The target is a DUF35 domain-containing protein from Actinomycetes.

Target sequence: MSAHEFTNTRDRPRLDRDSGRLVGTRCTECGAVSWPGRAVCYRCGQATMAISEFANRGRILSYTTVWVARPGLAPPYTLGQIQLDDDGPLVFGHIRELGDGTRVPVPVRMVVADTDDAVPPFWFEPA

Starting nanobody, numbered sequentially: QVQLQESGGGLVQAGGSLRLSCAASGNIFSRYTMGWYRQAPGKEREFVAAILSSGGTGYADSVKGRFTISRDNAKNTVYLQMNSLKPEDTAVYYCASVQSGYWGQGTQVTVSS

Structure prediction before any mutation:
Amino acid sequence: MSAHEFTNTRDRPRLDRDSGRLVGTRCTECGAVSWPGRAVCYRCGQATMAISEFANRGRILSYTTVWVARPGLAPPYTLGQIQLDDDGPLVFGHIRELGDGTRVPVPVRMVVADTDDAVPPFWFEPA
Amino acid sequence: QVQLQESGGGLVQAGGSLRLSCAASGNIFSRYTMGWYRQAPGKEREFVAAILSSGGTGYADSVKGRFTISRDNAKNTVYLQMNSLKPEDTAVYYCASVQSGYWGQGTQVTVSS
Repeated sequence: MSAHEFTNTRDRPRLDRDSGRLVGTRCTECGAVSWPGRAVCYRCGQATMAISEFANRGRILSYTTVWVARPGLAPPYTLGQIQLDDDGPLVFGHIRELGDGTRVPVPVRMVVADTDDAVPPFWFEPA
Repeated sequence: QVQLQESGGGLVQAGGSLRLSCAASGNIFSRYTMGWYRQAPGKEREFVAAILSSGGTGYADSVKGRFTISRDNAKNTVYLQMNSLKPEDTAVYYCASVQSGYWGQGTQVTVSS
């Protein structure tokens, strides 16, 4: 797979299905992370963001059940804040396999959908 | 590796009632949200009702006050009691394990005027 410089353009991969990991950027100067990736570090202002794959495990910090339909997404569904491991980004994402009233934080793993056109293309499940 | 099987559909006069059942196989039932969805010919599938593992429920506005979802965890079964049926309720009704993405094959409900 060809490496591409992450820029503020339309050509920004966000999920590498071969590795099963989210792809974004990490600042080489201060360590700030971004998903989706960015060319300029939001923390220090320098053009020092490098392509990075992130951990595929993390923990749920908060979640809620959504009862409102979205295109391609019938309610109810669970969305939450997931802090990825190894100083990864904070990601808002879909959560499955979580019982109601489960206390946070909850260790999770990322699951990538079997097909390219799935909605959502990935989600998190308790580990 | 979960199978969902709907039953209880049929033909009914407007104003009548039906009770749909969805039997689940496998061991995911008690942990997960179960839901009912419906699709009329030529229309997109729409949400009808869902019941959380905790027992909390949600309904589409078009069915509130007329339909009641319930679950029996001992029988691995979810029910949809449909009262005051209208011709616009005519559709194929699907049971789903929402968080796992499993769907039944559907049961036809036809409401005649």

All structures and binding effects here are computed predictions, not experimental measurements.

The first trial makes two changes to the binder, L52I in CDR2 and V98A in CDR3. The starting design has no reliable placement on the target, so neither old residue has known contacts. The pair ranks worse. Its placement is also uncertain, and neither change can be singled out.

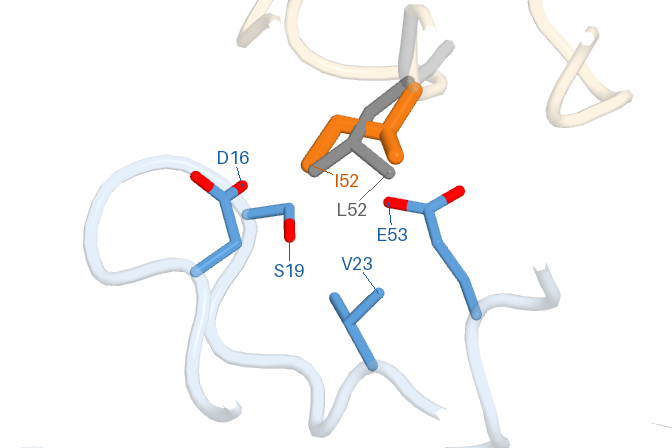
L52I, with the old binder laid onto the new pose: old side chain gray, new one orange, and target D16, S19, V23 and E53 blue. Only one of the repeated predictions is pictured each time, with dashes for its possible hydrogen bonds; the description keeps to bonds found in a majority of the models.

The starting design remains the parent, the best so far, and the next trial changes the same leucine alone, with L52N. Predicted affinity is lower. Asparagine is more polar than leucine, but there is still no dependable pose to explain the drop.

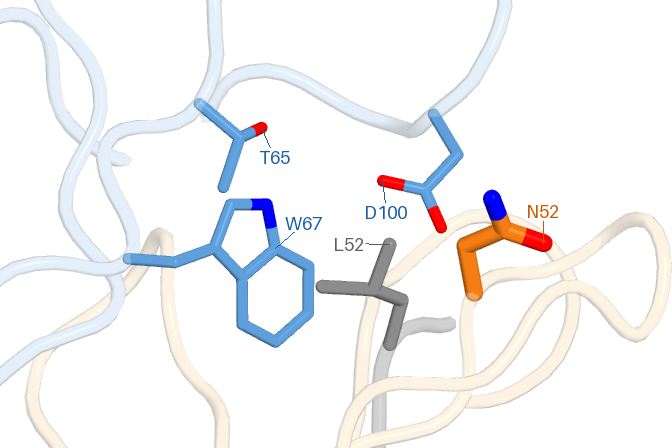
L52N with target T65, W67 and D100.

L52N is then paired with Q99D in CDR3, which replaces a glutamine whose partners are likewise unknown with a shorter, acidic residue. This also ranks worse than the parent. The binding mode stays unresolved, and so does the cause.

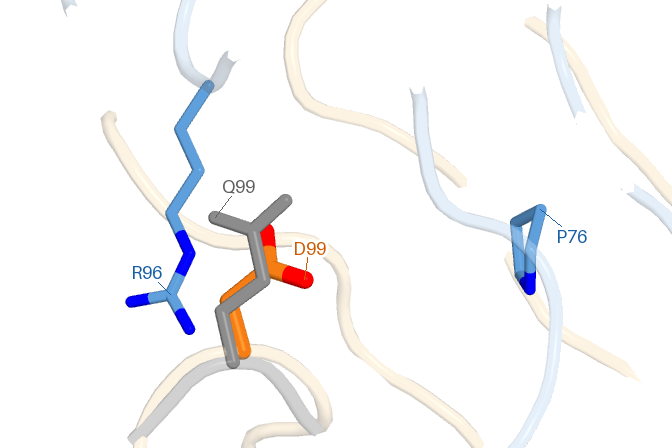
Q99D with target P76 and R96, the old binder laid onto the new pose.

G101Y puts an aromatic ring on a CDR3 glycine with no assignable contacts. The design ranks better and becomes the parent. It now has a credible pose, with Y101 resting against target R96. Tyrosine rings often pair well with arginine, and this contact may help settle the loop.

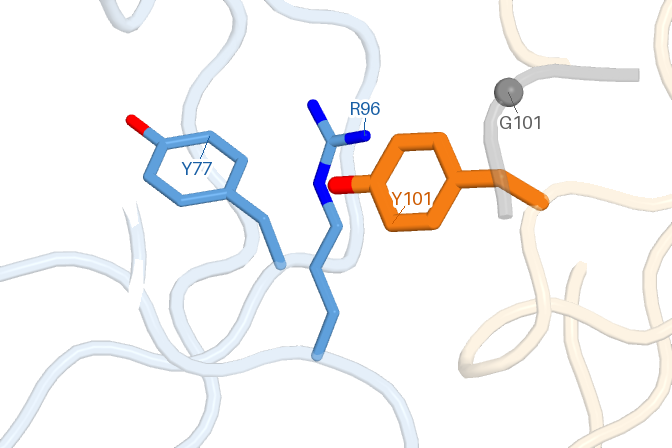
G101Y with target Y77 and R96.

Next comes Q99Y. In the parent, Q99 forms a backbone-to-backbone hydrogen bond with target E97, touches target L98 and bonds to its backbone, and also hydrogen-bonds to target D100. Predicted affinity is far lower, and the pose becomes uncertain again. A rigid ring probably cannot reproduce the bonds of glutamine's slender side chain.

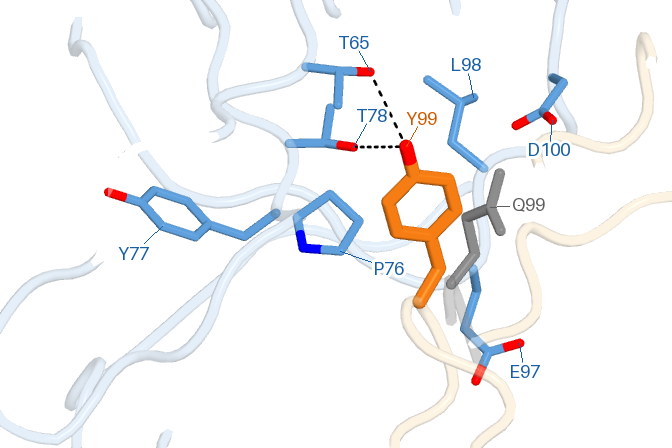
Q99Y with target residues including E97, L98 and D100.

Y32F and Y101W are tried together. Binder Y32, in CDR1, hydrogen-bonds to the backbone of target E97 and touches target G99, while binder Y101 lies against target R96. The variant ranks worse. It cannot be placed reliably, leaving open whether the lost hydroxyl, the larger ring or both are responsible.

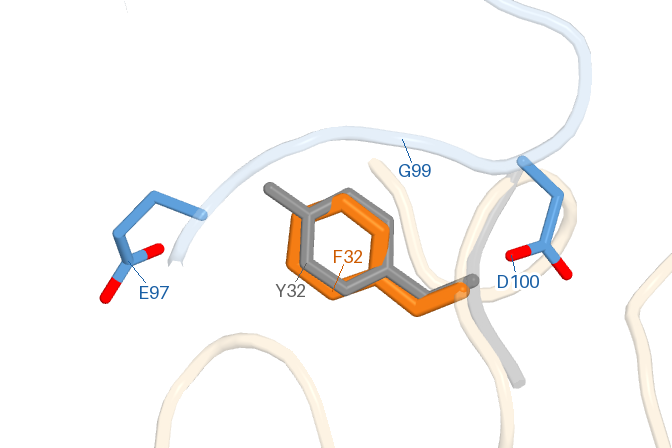
Y32F with target E97, G99 and D100.

G56R changes a CDR2 glycine that has no consistent contact with the target. Predicted affinity is higher, and the change is carried forward. R56 only grazes target W67. Arginine can interact favorably with a tryptophan ring, though so light a touch is at most a partial explanation.

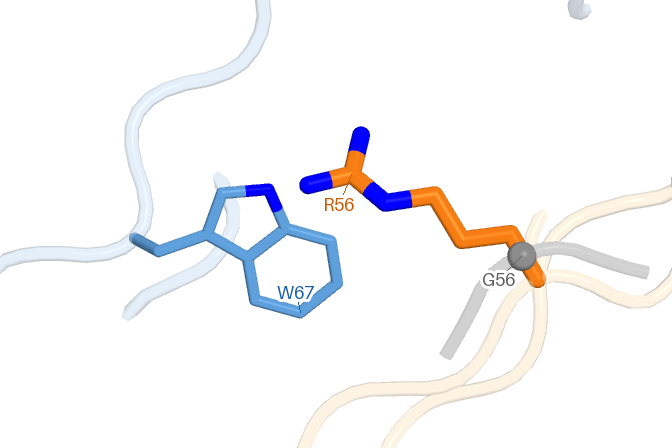
G56R with target W67.

In CDR1, T33I replaces a threonine that hydrogen-bonds to target D100. The result ranks worse. Isoleucine merely brushes target T65 and P76, and the bond is gone, as are those from binder Y32 to target E97 and from binder Q99 to target D100. The threonine hydroxyl seems to support a wider polar network.

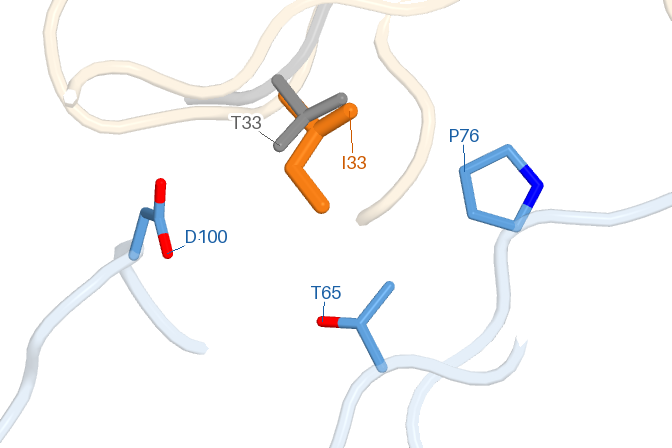
T33I with target T65, P76 and D100.

Y32F returns, now with S100T in CDR3. In this parent, Y32 bonds to the backbone of target E97 and touches target E97 and G99, while binder S100 hydrogen-bonds to the same glutamate. The pair ranks better, and both changes are kept. F32 lies along target E97, L98 and G99, and T100 sits against E97. Close packing may outweigh the lost hydrogen bonds, but neither change can take the credit alone.

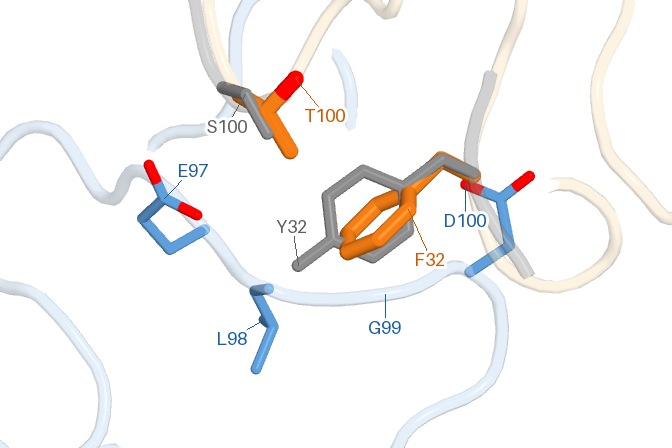
Y32F and S100T with target E97, L98, G99 and D100.

L52M revisits the CDR2 leucine, which now contacts target W67 and D100. Predicted affinity is higher, making this the new parent. Methionine keeps both contacts, and binder R56 now settles against W67. A flexible, unbranched side chain plausibly lets the loop fit more closely around the tryptophan.

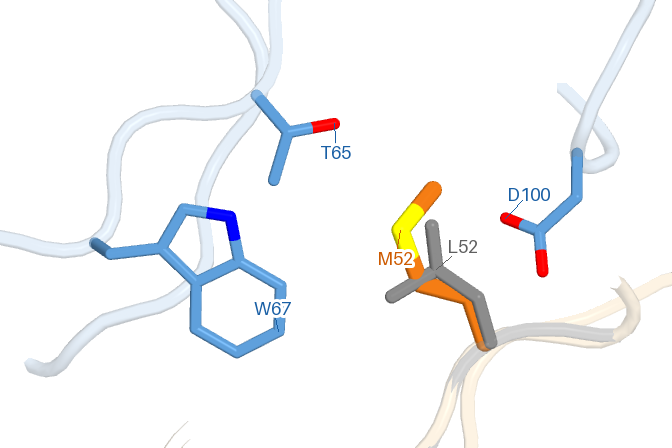
L52M with target T65, W67 and D100.

Y101G restores the binder's original glycine, removing the ring that leans on target R96. Predicted affinity is about the same, so the parent keeps Y101. Glycine makes no lasting contact. The tyrosine helped earlier, but the changes since then may have made the interface less dependent on it.

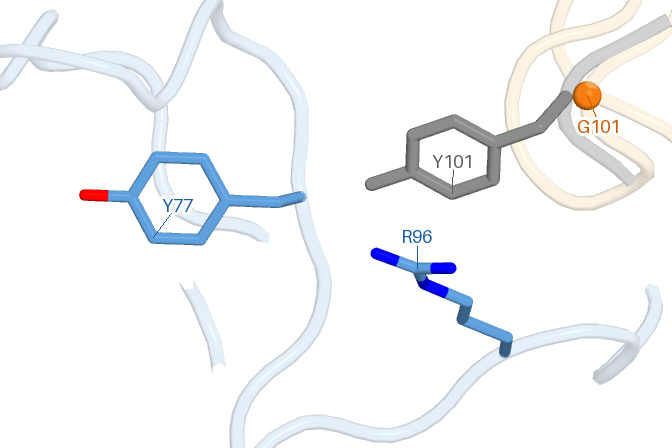
Y101G with target Y77 and R96.

V98M lengthens a CDR3 side chain that sits against target P76. This design ranks far worse. Methionine still reaches the proline, but neighboring binder Q99 loses its hydrogen bond to the backbone of target L98. The extra length probably nudges the loop out of position.

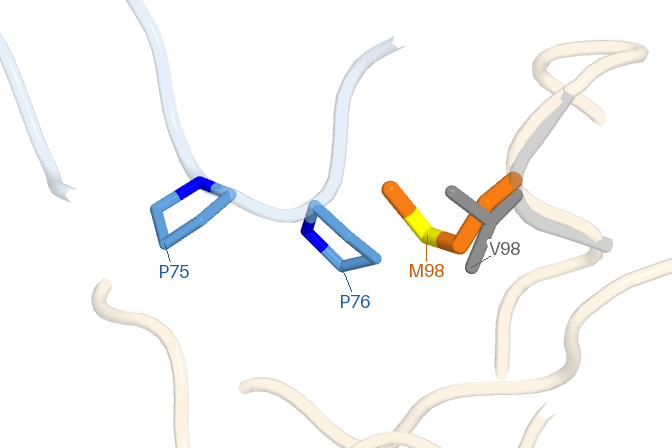
V98M with target P75 and P76.

The next trial combines F32M and Q99L. Binder F32 covers target E97, L98 and G99, and binder Q99 hydrogen-bonds to target E97, L98 and D100. Predicted affinity is much lower, and no trustworthy pose remains. Leucine's lack of an amide is a plausible cause, in line with Q99Y, although losing the ring at binder position 32 could also matter.

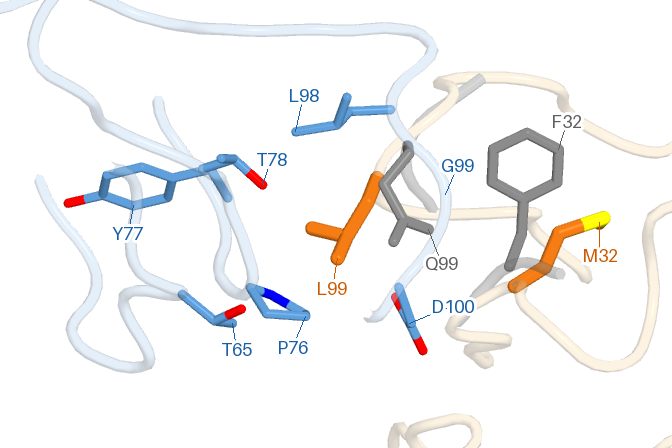
Q99L and F32M with target residues including L98, G99 and D100.

A50G and S53P both fall in CDR2. Binder A50 touches target W67 and P76, while binder S53 sits against target D100 and hydrogen-bonds to it through both backbone and side chain. The pair ranks far worse. G50 hardly reaches W67, and P53 touches D100 without bonding, since proline has neither a backbone NH nor a hydroxyl. Binder R56 also loses its packing with W67, and binder Q99 its bond to target L98, suggesting that one or both changes disturb the wider interface.

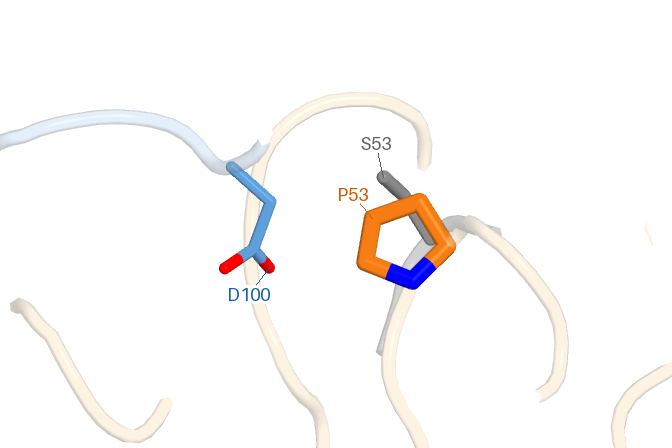
S53P with target D100.

T33R puts a long, positive side chain in place of a threonine that now bonds to target D100 through both backbone and hydroxyl. Predicted affinity is far lower. Arginine does form a salt bridge with D100, and it touches and hydrogen-bonds to target T65. However, binder M52 loses its packing with D100, and binder R56 with target W67. The added bulk likely costs more in CDR2 than the charge pair returns.

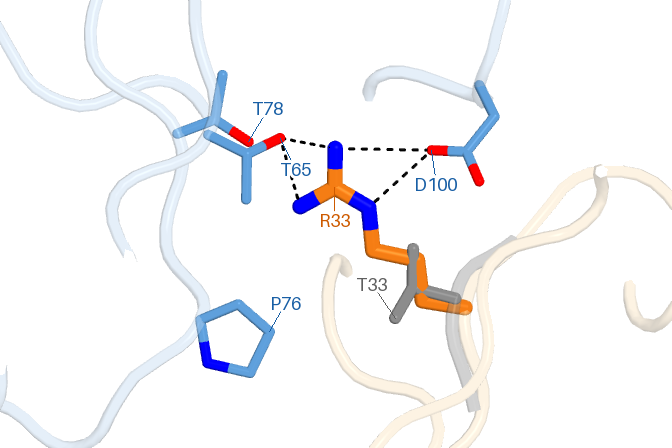
T33R with target T65, P76, T78 and D100.

T57W enlarges a CDR2 residue that only skims target W67. The ranking is essentially unchanged, and the parent stays. The new tryptophan makes equally faint contact, suggesting that this position lies at the edge of the interface.

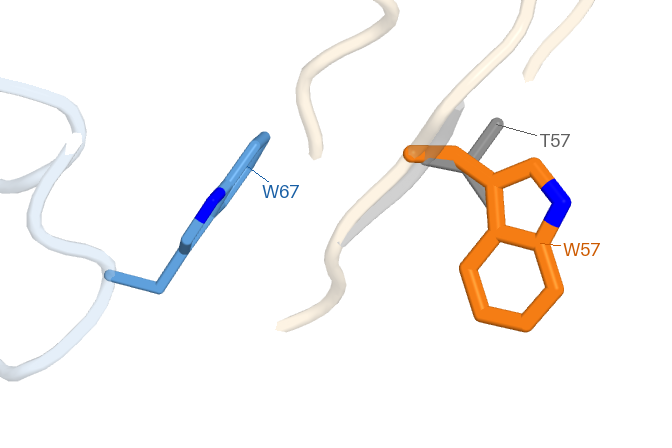
T57W with target W67.

The best design overall carries Y32F, L52M, G56R, S100T and G101Y. It ranks far better than the start and has a confidently predicted interface.

Final sequence: QVQLQESGGGLVQAGGSLRLSCAASGNIFSRFTMGWYRQAPGKEREFVAAIMSSGRTGYADSVKGRFTISRDNAKNTVYLQMNSLKPEDTAVYYCASVQTYYWGQGTQVTVSS

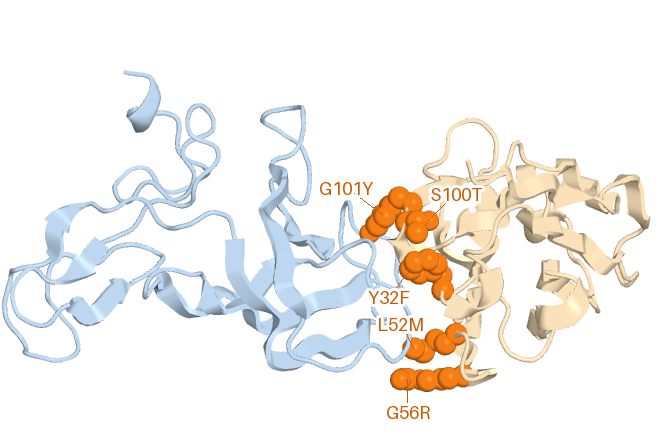
The final complex, with the target pale blue, the binder pale orange and side chains that differ from the start as orange spheres.

The predictions favor a binder that meets the target's E97 to D100 loop with well-fitted hydrogen bonds. Target D100 is the hub, engaged by the backbone of binder R31 and by T33, S53 and Q99. Small hydroxyl side chains suit binder positions 33 and 53, and glutamine suits 99. Alongside them, binder F32 and T100, favored as a pair, lie against target E97. Binder Y101 covers target R96 but appears dispensable once the rest is in place.

Around target W67 and A74 to P76, the predictions favor snug, mostly nonpolar contact. The binder supplies it with framework aromatics Y37 and F47, which were never varied, compact A50 and V98, flexible M52, and R56 against the tryptophan.

They disfavor extra bulk at binder positions 33 and 98, swapping the hydrogen-bonding side chains at 33 or 99 for hydrophobic ones, asparagine at 52, and glycine at 50 combined with proline at 53. Even a new salt bridge can rank worse when neighboring contacts are lost with it.